Design notes on a minibinder for a Bacteroidota histidine phosphatase family protein

The starting design was an 86-residue minibinder modelled against a loop-rich site on a histidine phosphatase family protein from Bacteroidota.

Target sequence: MKKTLFLIRHAKSSWSDPSLDDFDRPLNERGKKDAPNMGKVLAEKSPGIQLFLSSTAKRAIKTAKSVAKHYGFEENNIVAEDKLYHAAPHQILKLIAKHAKGKDSIAVFAHNPGLTDLANQLSSARIDNLPTAGIFAVEFDIENWDEISEKRGKFLYFEYPKKQKKVKIS

Starting binder: MSRRRFVIRLARPVPASLFPPFSPEAPGDVRRLELIEIDDGDALINLYDENGRRLLRRKEDADAEEIEALVAAFKAYLRSRGIEVQ

Structure prediction before any mutation:
């Protein structure tokens, strides 16, 4: 059985109000532009995602909603999970197994360093950093999501906002 | 990778709870904040106690201009709370 996982870091957040709790920091203007664009990239490269699973931090859930809009995923079907807030790799895997039963293709919106660390554990691909609004895609030949730790995945692609700008049409 | 480093030194240790953007809470009292630019608008953010022990390490999406503005805003915020900073 082929199962596909998309690790997606929240888009660029705002640091303009230092009195806000980390949980409440909103997207900045760059993030508001990047999230829609990466939603379109995701739709083009990987149609058929069945679950959007997101951290409840403002910057993460706002990214998930914006990506969903431009991907064609119904916003009300996004699953918000408090435990994804700053989750470590093993916790992210547990939450995937909890929420993704019966699904073969899922997107997870969360935070660094947990997402970068997890991405580097899942296949032979290595990345220095998952940038904001970045998408790391990996595929597994597994029956159940809880088998991820027993199998090495196949790297599919790594896309991010600045990579899209490198493709110039002139 | 090229790294720039920004440091905020406090005149005395200050409870980590006075630094809201760094939730969840770091244990202990902060003497020094360190921000290290890593790439494409990300930074390592470290909080240290008076003995140099690291209380918190975060990788966050703050770019160089945001780091400079954040340092200035934190100094003003801390001073408004009666906390002396360098």
């Amino acid at each position: 059985m082929k199962k596909t996982l998309f690790l997606i870091r929240h888009a660029k957040s705002s640091w303009s109000d230092p009195s806000l709790d980390d949980f409440d920091r909103p997207l900045n203007e760059r993030g508001k532009k990047d999230a829609p664009n990466m939603g379109k990239v995701l739709a083009e490269k990987s149609p058929g995602i069945q679950l959007f699973l997101s951290s409840t931090a403002k910057r993460a859930i706002k990214t998930a909603k914006s990506v969903a809009k431009h991907y064609g995923f119904e916003e009300n079907n996004i699953v918000a999970e408090d435990k994804l807030y700053h989750a470590a790799p093993h916790q992210i895997l547990k939450l995937i197994a909890k929420h993704a039963k019966g699904k073969d293709s899922i997107a997870v919106f969360a935070h660094n360093p947990g997402l970068t660390d997890l991405a580097n554990q899942l296949s032979s691909a290595r990345i220095d950093n998952l940038p904001t609004a970045g998408i790391f895609a990996v595929e597994f030949d597994i029956e159940n999501w809880d088998e991820i730790s027993e199998k090495r995945g196949k790297f599919l692609y790594f896309e991010y906002p600045k990579k899209q700008k490198k493709v110039k049409i002139s | 990778m090229s790294r720039r480093r920004f440091v905020i030194r406090l005149a005395r240790p200050v409870p980590a709870s006075l630094f809201p953007p760094f939730s969840p809470e770091a244990p202990g009292d902060v003497r020094r904040l360190e921000l290290i630019e890593i790439d494409d608008g990300d930074a390592l953010i470290n909080l240290y106690d008076e003995n140099g022990r690291r209380l918190l390490r975060r990788k966050e999406d703050a770019d160089a201009e945001e780091i400079e503005a954040l340092v200035a805003a934190f100094k003003a915020y801390l001073r408004s709370r009666g906390i002396e900073v360098q």

Binder L70, A73 and F74, on helix 1, gathered around target P18, while binder E60, A62 and L70 lay against target W15. The binder's acidic D42, E60, D61 and E66 faced the target's basic R9, K12 and R25, and its loop at P20 ran beside target residues 18 to 22.

Every structure and outcome here was computed, and none was confirmed by experiment. Each mutant was built from and compared with the parent sequence, meaning the best design at that point.

Mutant 1. The S23→A mutant was predicted to bind about as avidly as the parent sequence. This loop serine had only grazed target D21, so alanine, which made no lasting contact, probably had little to lose. The change was not kept.

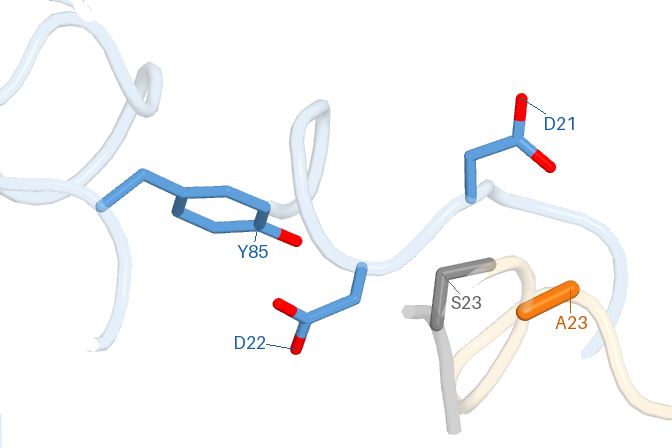
S23→A near target D21, D22 and Y85, with the old side chain gray, the new one orange and target residues blue. The close-ups each come from a single predicted structure, whose polar contacts are dashed; the discussion ignores those that don't recur across predictions.

Mutant 2. With D61→E and D63→E, predicted engagement with the target faded sharply, and no reliable pose emerged. In the binder loop, D61 had hydrogen-bonded to target K12, S13 and W15 and paired with R25, whereas D63 only brushed target K12. An extra methylene at 61 plausibly pushed the carboxylate out of that network, though neither change was tried alone.

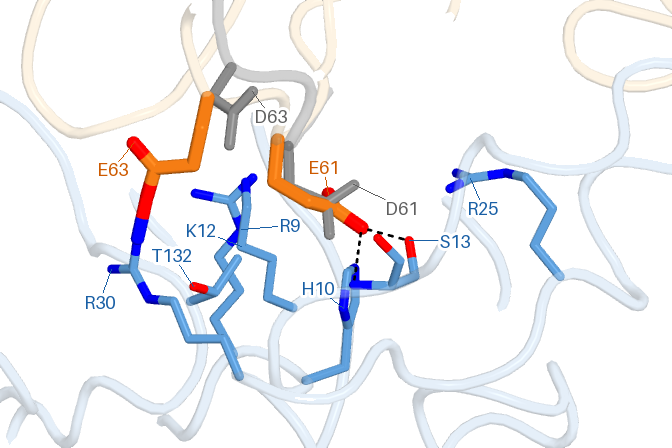
D61→E and D63→E, with target K12, S13, R25 and R30.

Mutant 3. For modelled binding, P20→L with E66→K was strongly detrimental, leaving the binder's placement uncertain. Binder P20 had rested on target S19 and shared a backbone hydrogen bond with D22, and the helical E66 had formed a salt bridge with target K12. A looser loop, repulsion between lysines, or both could have been responsible.

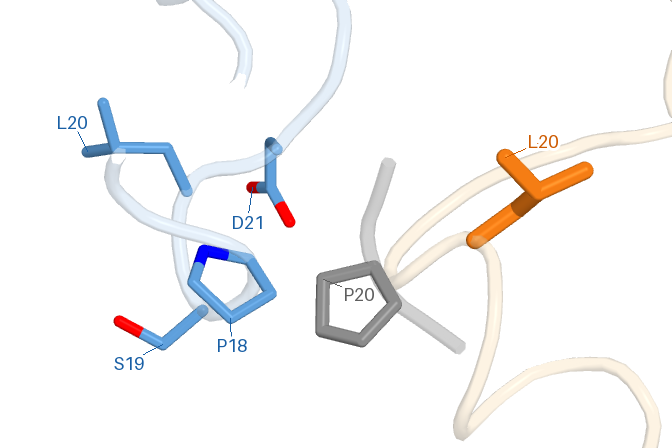
P20→L laid onto the earlier pose, beside target P18, S19, L20 and D21.

Mutant 4. P20→W in the binder was expected to lower affinity, and it gave no dependable pose. Proline restricts the backbone and may have held the loop ready to bond with target D22, a job the bulky tryptophan would do less well.

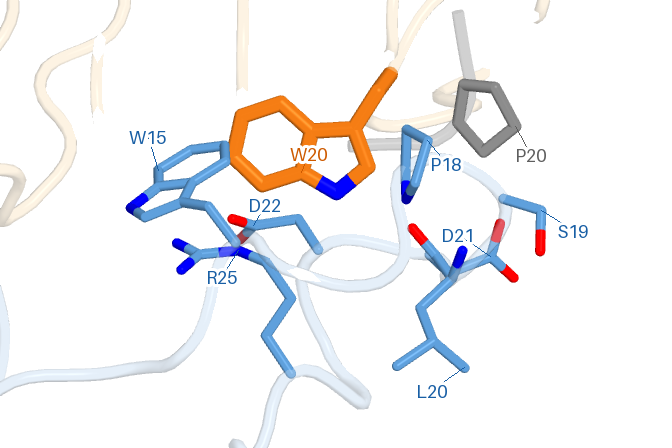
P20→W laid onto the earlier pose, near target S19, D21 and D22.

Mutant 5. P24→L with D61→N was predicted to leave the binder less able to bind, with no clear docking position. Binder P24, in a loop, had no stable target contact. Suspicion therefore fell on asparagine, which resembles aspartate but lacks the charge to pair with target R25, although losing the proline could also have mattered.

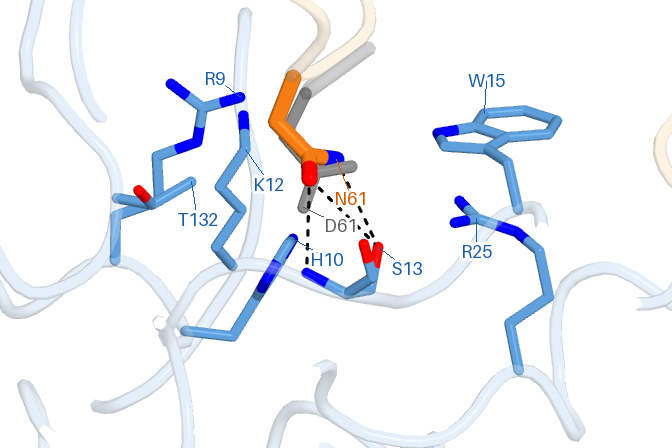
D61→N among target K12, S13, W15 and R25.

Mutant 6. For A62→E, the direction of predicted binding was steeply downward, and the complex could not be placed with confidence. The small loop alanine had sat against target W15. A longer, charged side chain probably fitted poorly beside the indole ring, despite the basic residues nearby.

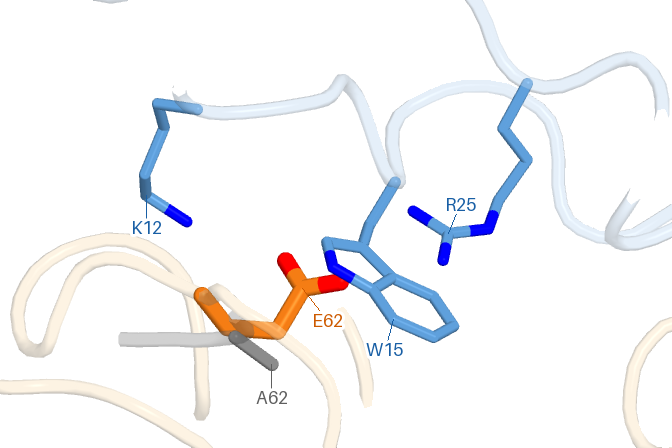
A62→E laid onto the earlier pose, with target K12, W15 and R25.

Mutant 7. The mutant carrying P20→T and D42→W was predicted to bind far less avidly than the parent sequence, and its pose was unresolved. Binder D42, on strand 3, had formed a salt bridge with target R9 and a hydrogen bond with N129. Tryptophan could not supply that charge, but the loop proline was removed too, so the blame could not be divided.

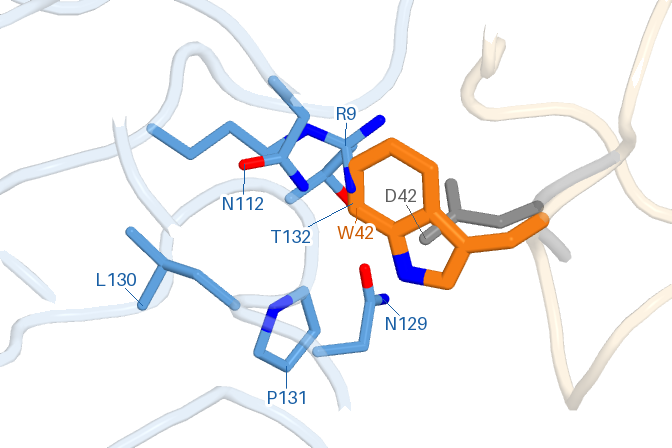
D42→W laid onto the earlier pose, near target R9, N112 and N129.

Mutant 8. The A62→P variant's predicted engagement remained about steady. Proline leaned on target W15 as alanine had, suggesting that this spot tolerated compact, nonpolar residues. New contacts elsewhere, including a salt bridge from binder D63 to target R30, brought no clear gain, and the starting design remained the parent sequence.

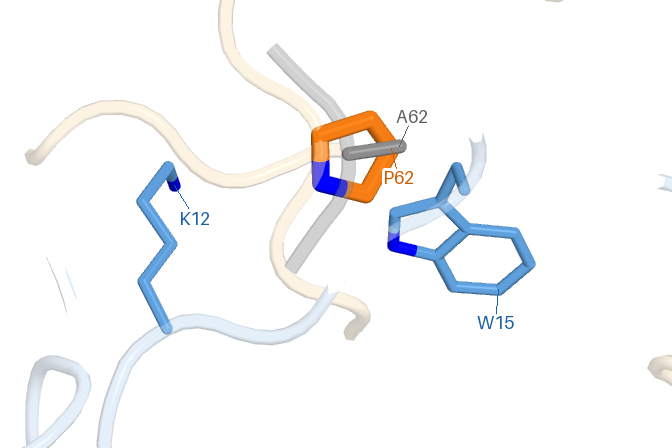
A62→P beside target K12 and W15.

Mutant 9. As far as computed binding went, P21→Q with F74→I was beneficial. The loop glutamine kept proline's contact with target P18, reached W15 and added a backbone hydrogen bond to L20. On helix 1, isoleucine only skimmed target P18, while binder Y77 came to rest against it. The new backbone bond was a plausible source of the gain, though it was not isolated. Both changes were carried forward.

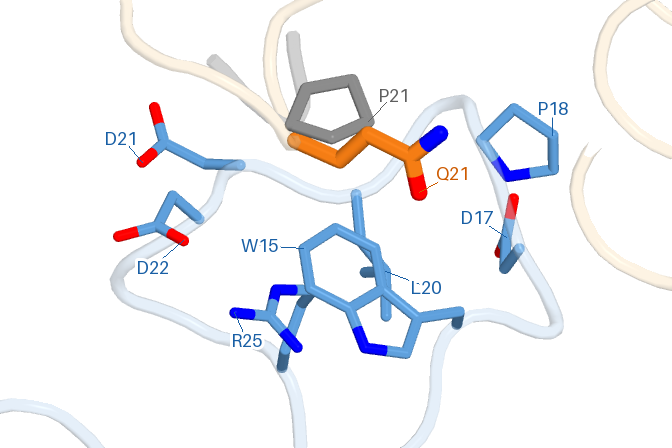
P21→Q with target W15, P18 and L20.

Mutant 10. D40→A with R58→I was expected to lower affinity greatly. The binder's loop residue D40 lost its hydrogen bond to target N129, and R58, on strand 4, lost its bond to target H86. Neither nonpolar side chain could replace such a bond, and either loss might have contributed.

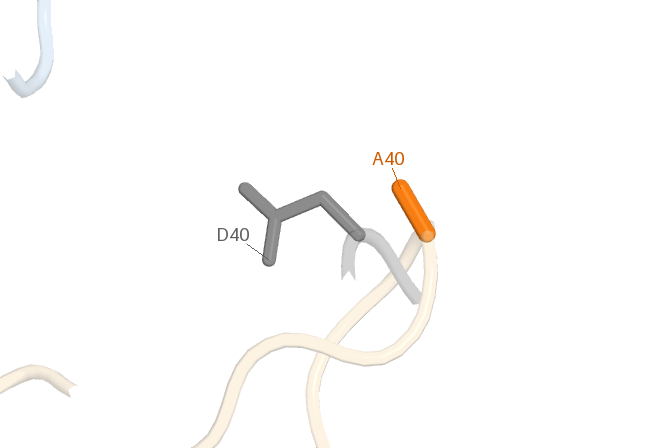
D40→A, with the old binder laid onto the new pose and no target residue close enough to draw.

Mutant 11. K59→H was predicted to leave the binder far better able to bind. On strand 4, histidine retained lysine's hydrogen bond to target N129 and also settled against N112 and P113. Its compact, mostly neutral ring may have fitted better than a flexible cation near target R9. This mutant became the parent sequence.

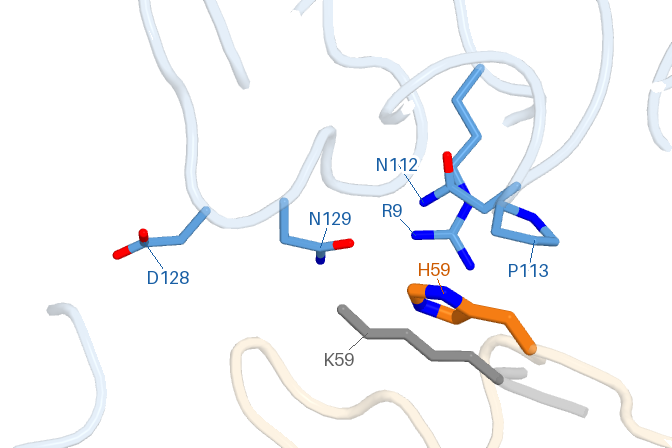
K59→H among target R9, N112, P113 and N129.

Mutant 12. For I38→Y, predicted binding moved downward. The strand 2 isoleucine had made no persistent contact, and tyrosine hardly reached target D128 and N129. Binder D40 lost its hydrogen bond to target N129, and helix 1 lost some packing, so the larger ring may have disturbed the fit while adding little.

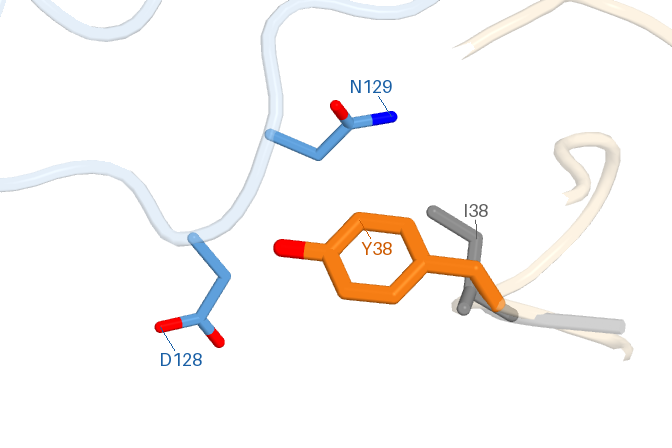
I38→Y near target D128 and N129.

Mutant 13. The L70→F mutant was predicted to bind less avidly than the parent sequence. Leucine and phenylalanine both lay against target W15 and P18 from helix 1, so the contacts did not explain the decline.

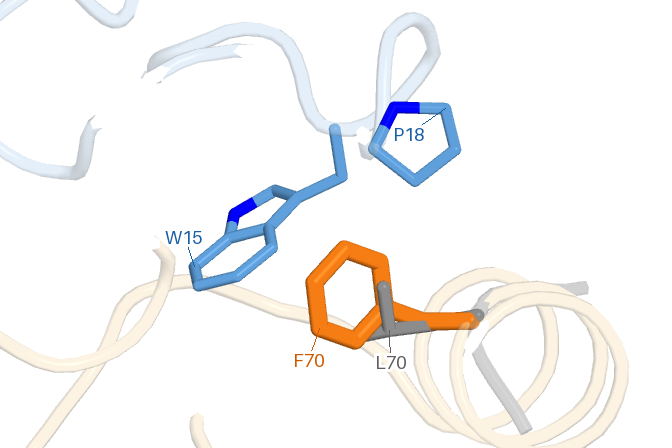
L70→F beside target W15 and P18.

Mutant 14. With E25→R and L70→F, modelled engagement faded. The loop arginine made only glancing contact with target Y85 and H86, where glutamate had made no steady one, and binder F70 again met target W15 and P18. Arginine evidently did not offset the cost of the phenylalanine.

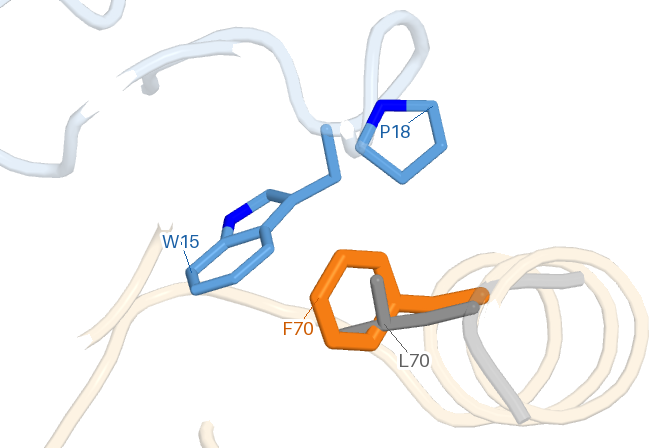
L70→F in the double mutant, with target W15 and P18.

Mutant 15. For predicted binding, R58→Q with E66→I was strongly detrimental. Glutamine scarcely touched target H86, on which arginine had rested. Isoleucine kept contact with target W15 but gave up the salt bridge to K12, and binder L70 and A73 came away from target P18. The charge pair may have anchored helix 1, though the two changes were not separated.

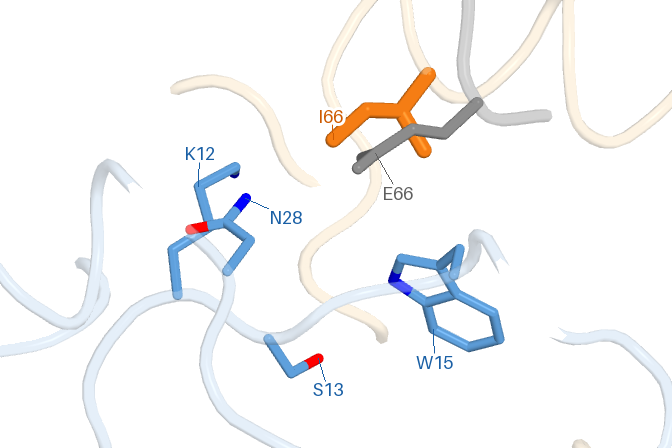
E66→I with target K12, S13, W15 and N28.

Mutant 16. L70→F with I74→F was expected to raise affinity. The restored F74 pressed against target P18, which isoleucine had no longer held, and F70 kept leucine's contacts with target W15 and P18. Binder S23, I45 and Y77 gained contacts with target Y85, W15 and P18, respectively. Since L70→F alone had been unfavorable, the ring at 74 made the difference, perhaps by completing an aromatic cradle around the target proline. Both changes entered the parent sequence.

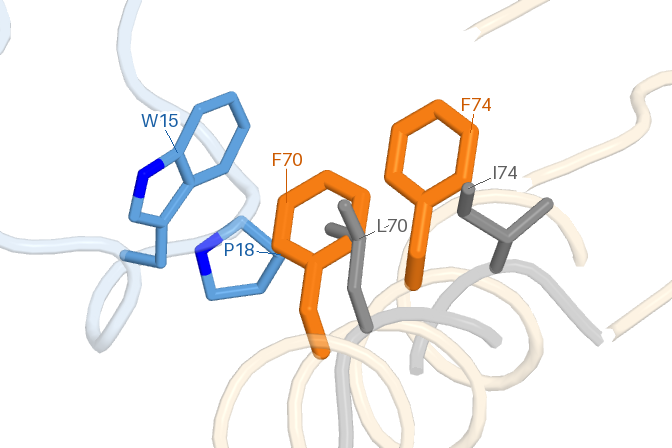
L70→F and I74→F beside target W15 and P18.

Mutant 17. R58→A with H59→E was predicted to leave the binder about as able to bind. Alanine lost contact with target H86, and glutamate kept target P113 but lost N112 and N129. These losses did not explain the even result, although an acid near target R9 might have compensated. The pair was not kept.

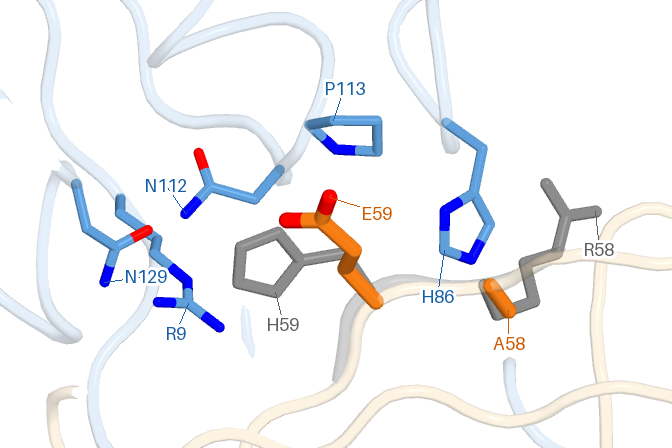
R58→A and H59→E, with target R9, H86, P113 and N129.

Mutant 18. For D61→T, the direction of predicted binding was sharply downward. Threonine still hydrogen-bonded to target K12 and W15 but lost aspartate's salt bridges to K12 and R25 and its bonds to S13. Binder D40 and H59 also lost their hydrogen bonds to target N129. A neutral hydroxyl apparently could not stand in for a carboxylate in this basic pocket.

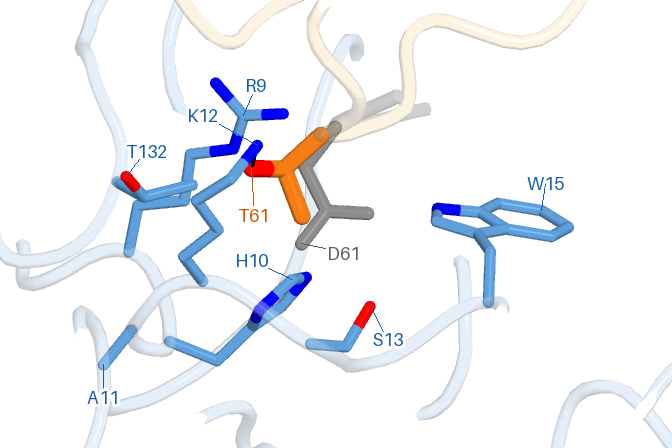
D61→T among target H10, K12, S13, W15 and T132.

The best design was mutant 16, which differed from the start by P21→Q, K59→H and L70→F. It was predicted to bind far better than the starting design, with a confidently modelled interface.

Final binder: MSRRRFVIRLARPVPASLFPQFSPEAPGDVRRLELIEIDDGDALINLYDENGRRLLRRHEDADAEEIEAFVAAFKAYLRSRGIEVQ

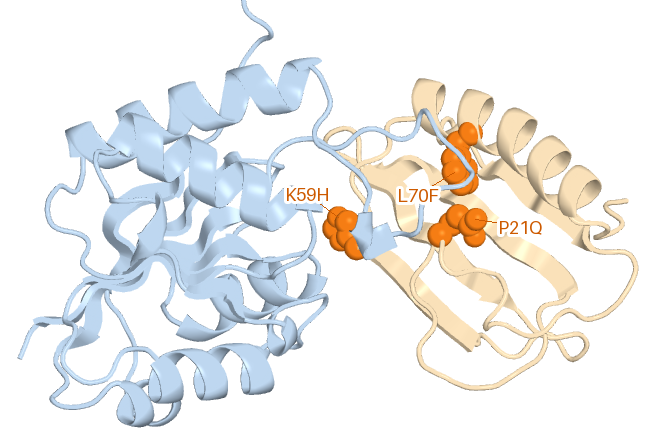
The final complex, with the target pale blue, the binder pale orange and side chains that differ from the start as orange spheres.

The predictions favored acidic side chains facing this target's basic patch. Aspartate at binder position 61, between target K12, S13 and R25, had the clearest support, as every mutant that replaced it fared worse. Binder D42, E66 and D40, meeting target R9, K12 and N129 respectively, also appeared worth keeping, though that evidence came from paired changes. At binder 59, histidine was much preferred to lysine beside target N112 and P113, and glutamate was tolerated when accompanied by alanine at 58.

Around target W15 and P18, the predictions favored a compact, nonpolar residue at binder 62 and an aromatic face on helix 1, with F70 doing well only alongside F74. The best design also kept P20 and carried Q21 in the neighboring loop. The changes to avoid were those that removed or reversed the interface acids, lengthened D61, put glutamate at 62, or placed tryptophan at 20 or tyrosine at 38.